# Mutating a minibinder against a UBC-like protein from Glarea lozoyensis

## The target and its site

The target was a UBC-like protein from the fungus Glarea lozoyensis, or possibly one domain of it. The binder was an 87-residue minibinder.

Target sequence: MPAVIPRPFKLLEELEEGEKGSGDTYTSLGLADGDDMQMVNWNGTILGPPHSVHENRIYSLRIIAPLPNPNKKTAQYPKGTPGYPVERPEVYFVNQINLPCVNPETGFVNQEQLAGVENWSQNLSMSRILIALRNSMGLPANKKRPQPAEGSTYKQ

Starting binder sequence: MNEELRREFLKMKNIILRRISELVKEGTLKELRNFYNIAKYIRDNHRDEFPKYLTEKERRELEERLEYGRREVERLERIERATGKSR

This is the structural model for those sequences.
Amino acid sequence: MPAVIPRPFKLLEELEEGEKGSGDTYTSLGLADGDDMQMVNWNGTILGPPHSVHENRIYSLRIIAPLPNPNKKTAQYPKGTPGYPVERPEVYFVNQINLPCVNPETGFVNQEQLAGVENWSQNLSMSRILIALRNSMGLPANKKRPQPAEGSTYKQ
Amino acid sequence: MNEELRREFLKMKNIILRRISELVKEGTLKELRNFYNIAKYIRDNHRDEFPKYLTEKERRELEERLEYGRREVERLERIERATGKSR
Repeated sequence: MPAVIPRPFKLLEELEEGEKGSGDTYTSLGLADGDDMQMVNWNGTILGPPHSVHENRIYSLRIIAPLPNPNKKTAQYPKGTPGYPVERPEVYFVNQINLPCVNPETGFVNQEQLAGVENWSQNLSMSRILIALRNSMGLPANKKRPQPAEGSTYKQ
Repeated sequence: MNEELRREFLKMKNIILRRISELVKEGTLKELRNFYNIAKYIRDNHRDEFPKYLTEKERRELEERLEYGRREVERLERIERATGKSR
């Protein structure tokens, strides 16, 4: 069994990668509040891919890296949830989007419907989810779907 | 010794060493303070684990860089108080 990566080690690595801008110039990732020492709340952005109805739109997302919660007992985690990165993050679009994996009322991303991250493991990352979302926007089935008005947002 | 965990602890040390030096050189006070506070929080919450996976030299490097970061935050905070301007 591989060792579990300590939550703050994984998150600090992702913060470093996001601040350097390394790899992908079409997505960004950072803490929502720089003094969030537990690194729970994150902001992401995605530039809509070319040759799609999303082209040149900038999508803002909220991402939550859950803390361990010994009081939240589930069938998968009967002694309490272990937190990120054992658990996947929660991901919400802020800007409205018509994409099959996104709840049209809330912006919540159903990652089980998102190729590349449908089977979560601690070796994936928040940036991989952003990249997977952008790739989904460009898929033939999705790239011509009618979209909400540019800049529209979900209700808080 | 768990080699995977040693790699993770060593990686964490190297990130902290590099990022504090970068932020001291070219970051804002807020950026340096925020990163230092996160790095200190990580060190404090894994205090008993670092000796299991890092050598004395590696631990000394980490502690010296954290102290450097702390002093630079304090220095910049004093300048901000004296001038009303933050770097």

The site lay near the target's amino terminus. A helix presented the hydrophobic Pro8, Phe9 and Leu12, followed by the charged Glu13, Glu16, Glu19 and Lys20. It was flanked by the amino-terminal tail and by a loop running from Gly34 to Met39. The binder met this surface with its first two helices.

All structures and binding changes described here were computed, and none was measured in the laboratory. Each step made one mutation in the best design so far and was judged against that design.

## The target helix and its neighbouring loop

Ile15Val, in the binder's first helix, gave a poorer predicted binder. Isoleucine had rested against target Leu12, Glu13 and Glu16, whereas valine reached only Leu12 and Glu16. The missing carbon probably left the side chain too short to cover this stretch of helix, and the starting design was retained.

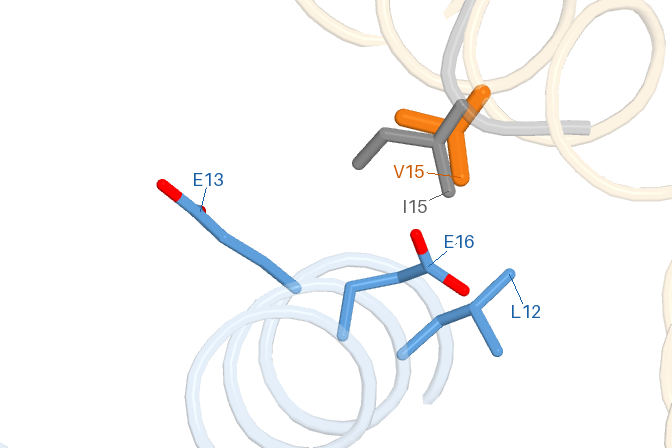
Binder Ile15Val beside target Leu12, Glu13 and Glu16, with the old side chain in gray, the new one in orange and target residues in blue. Throughout, dashed lines are the polar contacts of just the one model drawn; only those that persist from model to model count as bonds in the text.

Ile42Val, in the second helix, left computed binding about the same and was not adopted. Valine kept all of isoleucine's hydrophobic partners: target Pro8, Phe9 and Leu12. Around it, binder Ile38 gained contact with target Leu12 while binder Ile15 and Phe35 lost theirs, so the packing appeared able to rearrange around a smaller residue.

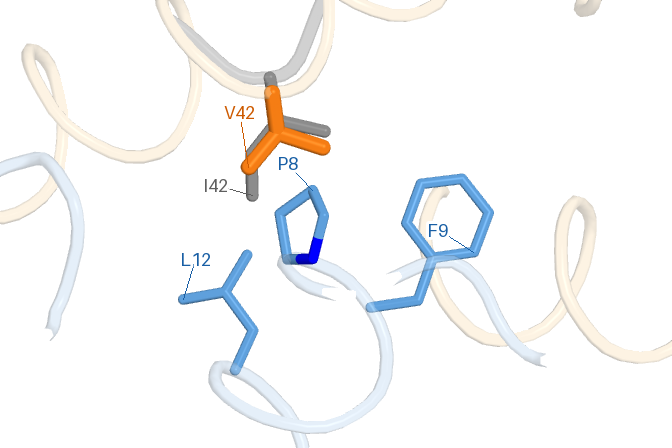
Binder Ile42Val with target Pro8, Phe9 and Leu12.

Tyr41Trp, one position earlier, ranked worse. Tyrosine had lain against target Met37, and the larger indole ring also reached target Pro8 and Gln38. The added contact brought no predicted benefit, perhaps because the bulkier ring fitted awkwardly between the target's helix and loop.

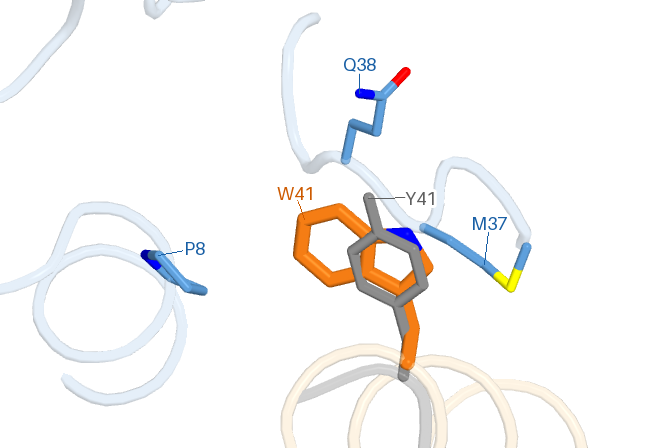
Binder Tyr41Trp with target Pro8, Met37 and Gln38.

Ile38Tyr, also in the second helix, was predicted to be harmful. Tyrosine kept isoleucine's contacts with target Met37 and Met39, added Leu12 and Asp36, and hydrogen-bonded to the backbone of Gly34 and Asp36. Binder His46 also gained contact with target Pro6. However, binder Asn34 no longer lay against target Gly34 and Asp35, forming a backbone hydrogen bond to Gly34 instead. The large ring may have disturbed the seating of the helix against the loop.

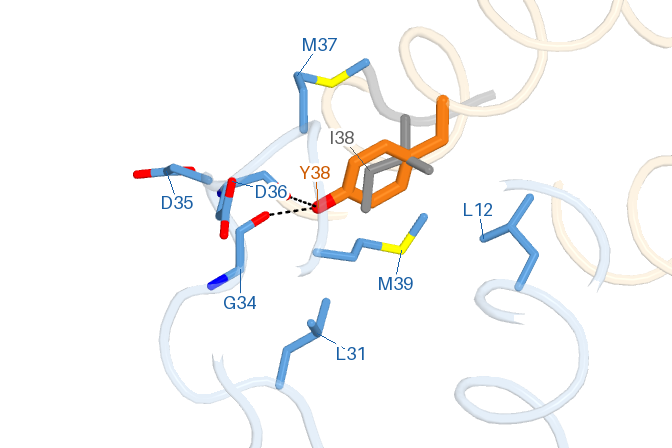
Binder Ile38Tyr with target Leu12, Leu31 and the loop residues Gly34 to Met37 and Met39.

## The margins of the interface

Lys25Arg, late in the first helix, ranked about the same and was set aside. Neither side chain made a persistent contact with the target, so exchanging one positive residue for another had little to act on.

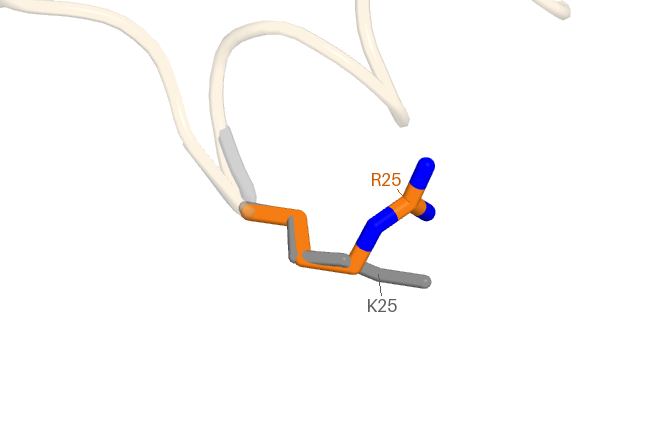
Binder Lys25Arg, with no target residue near enough to be drawn.

Tyr41Asp, in the second helix, was predicted to be harmless but was not kept. Aspartate gave up tyrosine's contact with target Met37 and found no stable partner. Elsewhere, binder Asn34 traded its packing on the loop for a hydrogen bond to target Asp35, which also formed a salt bridge with binder Lys30. Binder Arg19 reached target Leu15, while binder Ile38 lost target Met39. These gains and losses may have roughly cancelled.

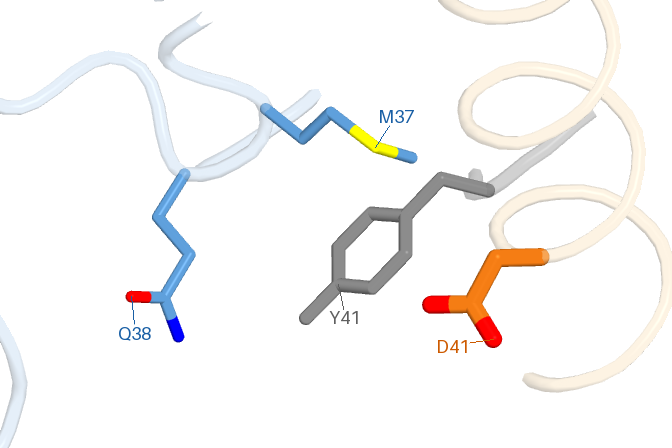
Binder Tyr41Asp with target Met37 and Gln38.

With Leu5Arg, near the start of the first helix, computed binding went down. Leucine had sat against target Ala3. Arginine instead lay against target Pro6 and hydrogen-bonded to the backbone of Val4, while binder Glu8 gained contact with target Phe9 and moved away from the like-charged Glu13. Since these changes did not compensate, a compact nonpolar residue seemed better suited to the target's hydrophobic tail.

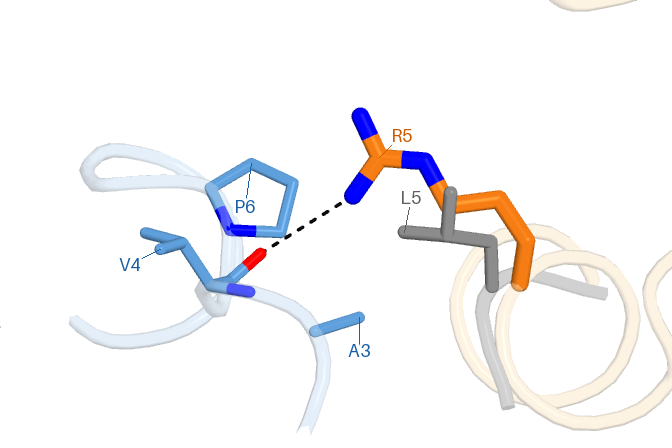
Binder Leu5Arg with target Ala3, Val4 and Pro6.

Tyr41Ser made the design less likely to bind, by the model. Like aspartate, serine lost target Met37, and binder Lys30 and Asn34 again made polar contacts with target Asp35. The contacts did not clearly explain why serine fared worse than aspartate. Size alone could not account for position 41, since one small residue was tolerated and another was not.

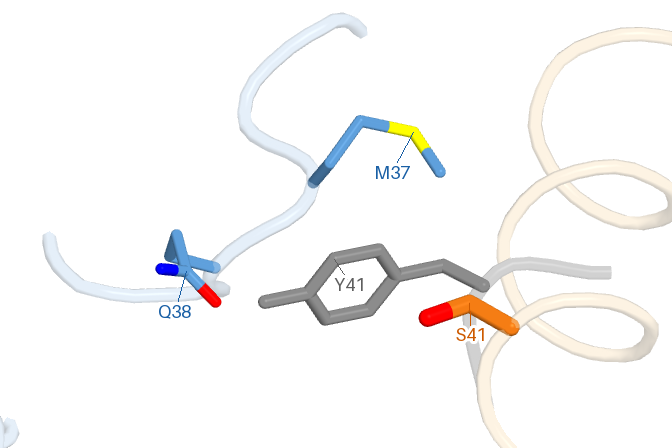
Binder Tyr41Ser with target Met37 and Gln38.

## Target Phe9 and the amino-terminal tail

His46Ile, further along the second helix, produced no appreciable change in computed binding, and histidine stayed. Histidine had touched target Pro8 and Phe9, while isoleucine touched only Phe9. Binder Glu8 and Ile16 gained contacts with target Phe9 and Leu12, respectively, and binder Ile15 lost target Glu13. An aliphatic side chain thus seemed an adequate substitute for the ring here.

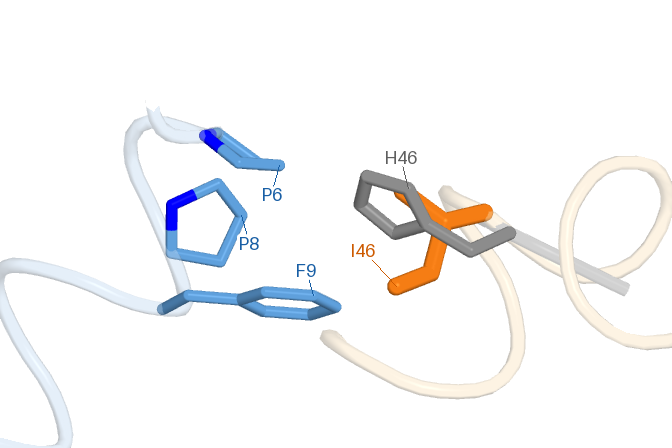
Binder His46Ile with target Pro6, Pro8 and Phe9.

Phe9Ile, in the binder's first helix, was a poorer predicted binder. The binder's phenylalanine had lain against the target's own Phe9, and isoleucine kept that partner. Binder Ile16 gained target Leu12, but binder Leu5 lost target Ala3. A branched aliphatic group probably matched the target's aromatic ring less well than a second broad, flat ring did.

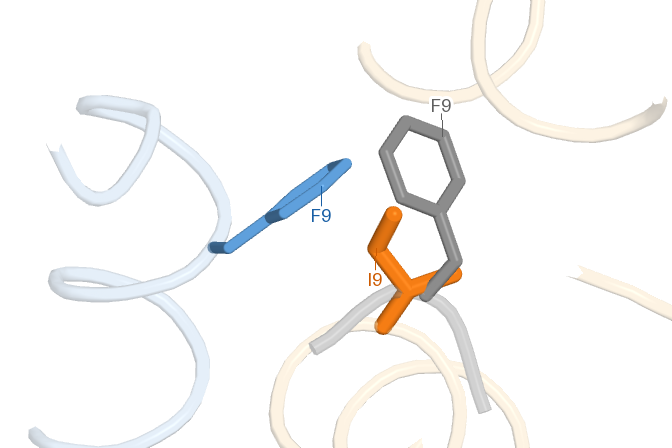
Binder Phe9Ile with target Phe9.

Asn2Thr, in the loop before the first helix, was predicted to be neutral and was not carried forward. Asparagine had only grazed target Ala3, and threonine made no lasting contact, so there was little to lose.

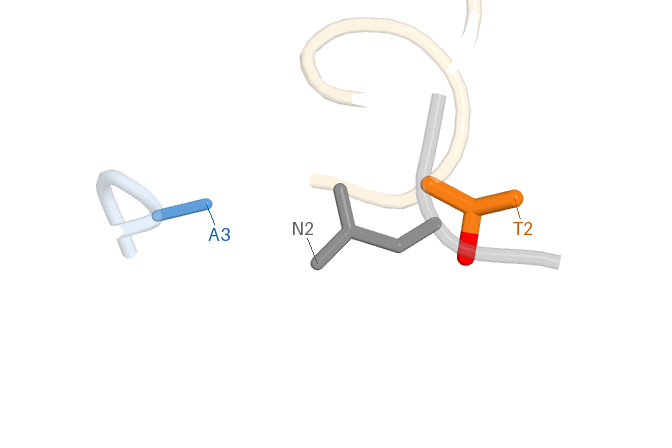
Binder Asn2Thr with target Ala3.

Glu4Arg reversed a charge at the start of the first helix, yet ranked about the same, and glutamate was retained. Its hydrogen bond to the backbone of target Ala3 gave way to glancing contacts between arginine and target Pro2, Ala3, Ile5, Gln122 and Asn123. The bond probably contributed little, as is common where water competes for exposed polar groups.

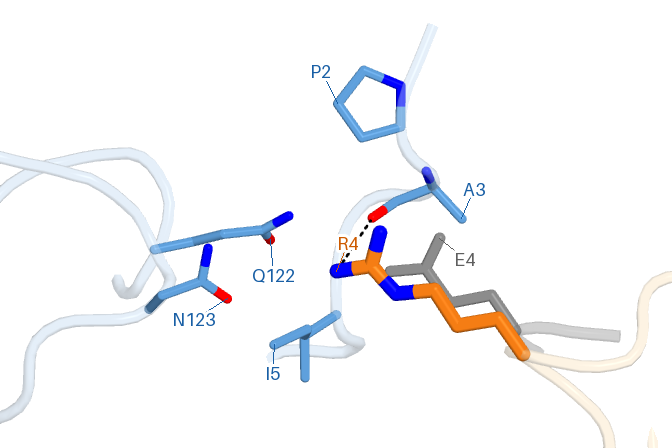
Binder Glu4Arg with target Pro2, Ala3, Ile5, Gln122 and Asn123.

Computed binding went down with Phe9Leu in the binder's first helix. Leucine still met target Phe9, and binder Ile16 again gained target Leu12. Because leucine lacks isoleucine's branch next to the backbone, the two results together pointed to loss of the aromatic ring, or of its bulk, as the likely cause.

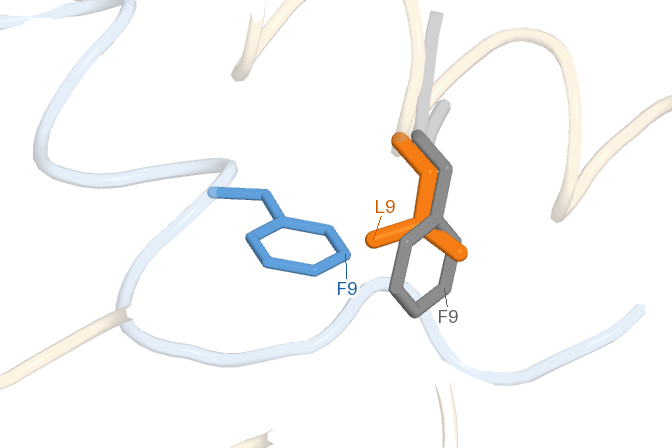
Binder Phe9Leu with target Phe9.

## The binder's two helical faces

Asn45Leu, in the second helix, ranked better and became the best design so far. Asparagine had made no consistent contact, whereas leucine lightly touched target Pro8. In the first helix, binder Glu8 gained contact with target Ile5, and binder Arg18 with target Glu16. Leucine may have extended the nonpolar surface beside the proline or stabilised its own helix, since it favors helical structure more than asparagine does. So faint a contact left the cause uncertain.

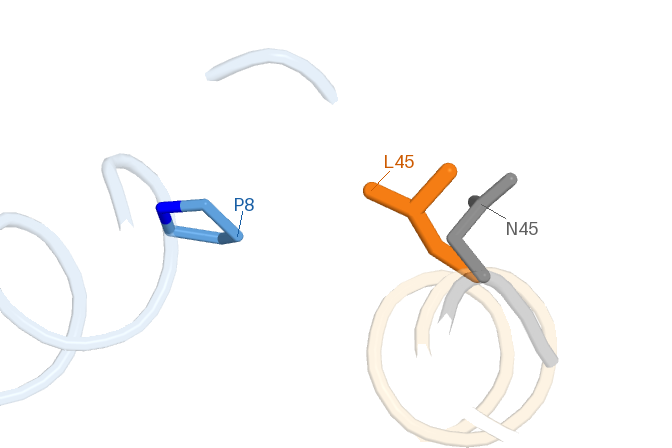
Binder Asn45Leu with target Pro8.

Ile38Tyr, now made in the design carrying Leu45, ranked far worse. Tyrosine again added target Leu12 to isoleucine's partners Met37 and Met39, but this time made no hydrogen bonds to the loop backbone. Binder Asn34 once more lost its packing against target Gly34 and Asp35. Both results suggested that the space beside the two methionines suited a compact hydrophobic residue better than a large ring with a polar tip.

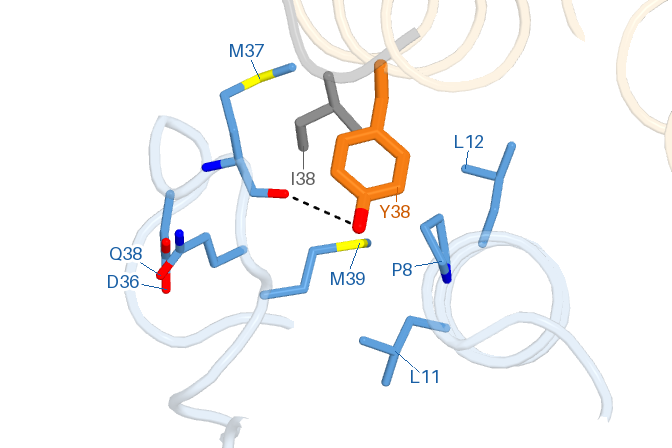
Binder Ile38Tyr with target Pro8, Leu11, Leu12 and Asp36 to Met39.

Glu4Val, in the first helix, was predicted to be harmless and was not adopted. Valine could not make glutamate's hydrogen bond to the backbone of target Ala3 and merely brushed that residue, while binder Arg18 lost its packing against target Glu16. With acidic, basic and nonpolar residues ranking alike, position 4 appeared permissive.

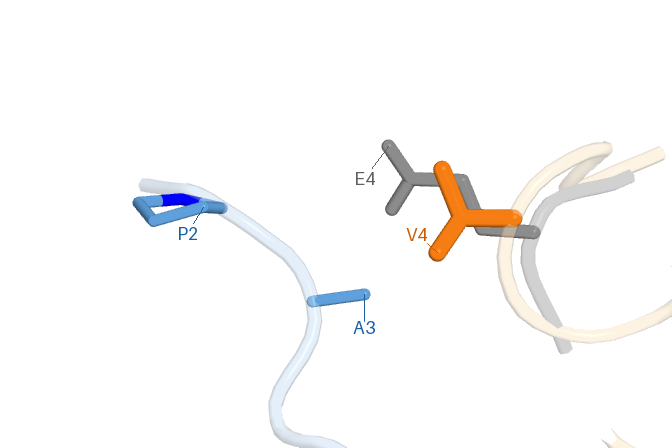
Binder Glu4Val with target Pro2 and Ala3.

Asn37Ser, in the second helix, left the ranking essentially unchanged, so asparagine remained. Serine sat against target Met37, which asparagine had only skimmed. Such a small polar side chain probably buried too little of the methionine to matter.

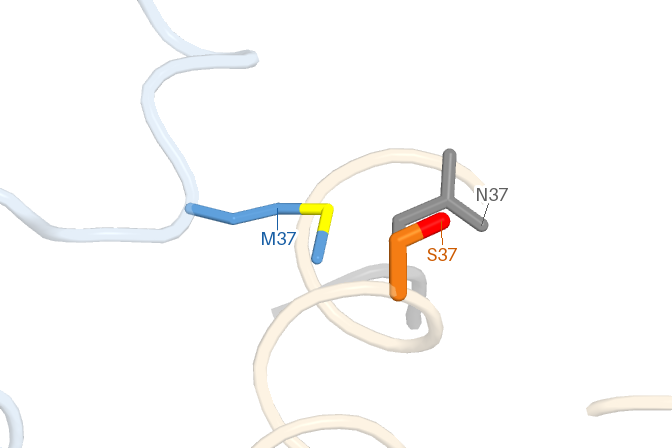
Binder Asn37Ser with target Met37.

Met12Asn, in the middle of the first helix, gave a better predicted binder and was kept alongside Leu45. Methionine had touched target Phe9 and Leu12, whereas asparagine touched only Phe9. Binder Phe50 gained contact with target Phe9, and binder Arg18 lost its packing against target Glu16. A polar residue is an unusual fit beside a hydrophobic patch. The shorter side chain may have let the binder close around the target's ring, although the contacts did not establish this.

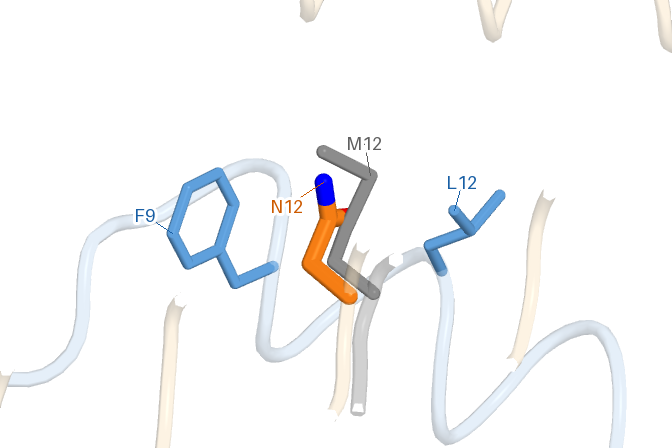
Binder Met12Asn with target Phe9 and Leu12.

## The resulting complex

The best design overall carried Asn45Leu and Met12Asn. It ranked far better than the starting design, and its interface was predicted with confidence.

Final binder sequence: MNEELRREFLKNKNIILRRISELVKEGTLKELRNFYNIAKYIRDLHRDEFPKYLTEKERRELEERLEYGRREVERLERIERATGKSR

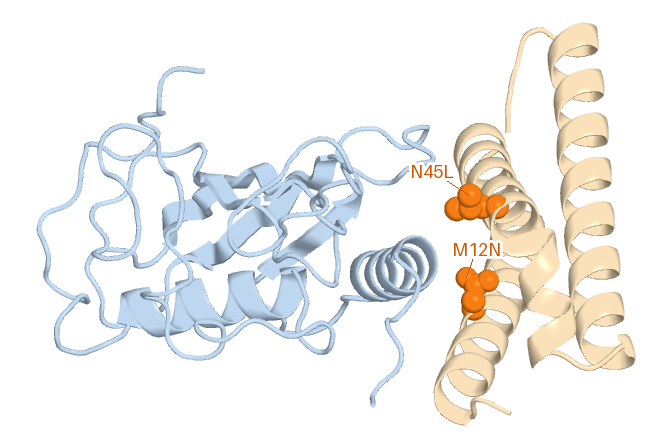
The whole final complex, with the target in pale blue, the binder in pale orange and the side chains that differ from the start as orange spheres.

## What the target wants from a binder

The predictions favored close packing around target Pro8, Phe9 and Leu12. In the best design, binder Phe9, Asn12, Ile42, His46 and Phe50 surrounded target Phe9, while binder Ile15, Ile16, Phe35 and Ile42 covered target Leu12. The preferred side chains were an aromatic ring at binder position 9, isoleucine over valine at 15, asparagine over methionine at 12, and leucine over asparagine at 45. Position 42 accepted valine, and position 46 accepted isoleucine.

On the flanks, the predictions favored leucine at binder position 5 against the target's tail, and isoleucine at 38 against target Met37 and Met39. Binder Lys11, Arg18 and Arg19 formed salt bridges with target Glu13, Glu16 and Glu19, respectively, but were never mutated, so their importance remained untested. Binder positions 2, 4, 25 and 37 tolerated the substitutions tried.

The changes to avoid in the binder, according to the model, were isoleucine or leucine at 9, valine at 15, arginine at 5, tyrosine at 38, and tryptophan or serine at 41, where tyrosine and aspartate ranked alike. Several of these added contacts or hydrogen bonds, which suggested that the fit of a side chain mattered more to predicted binding than how much of the target it touched.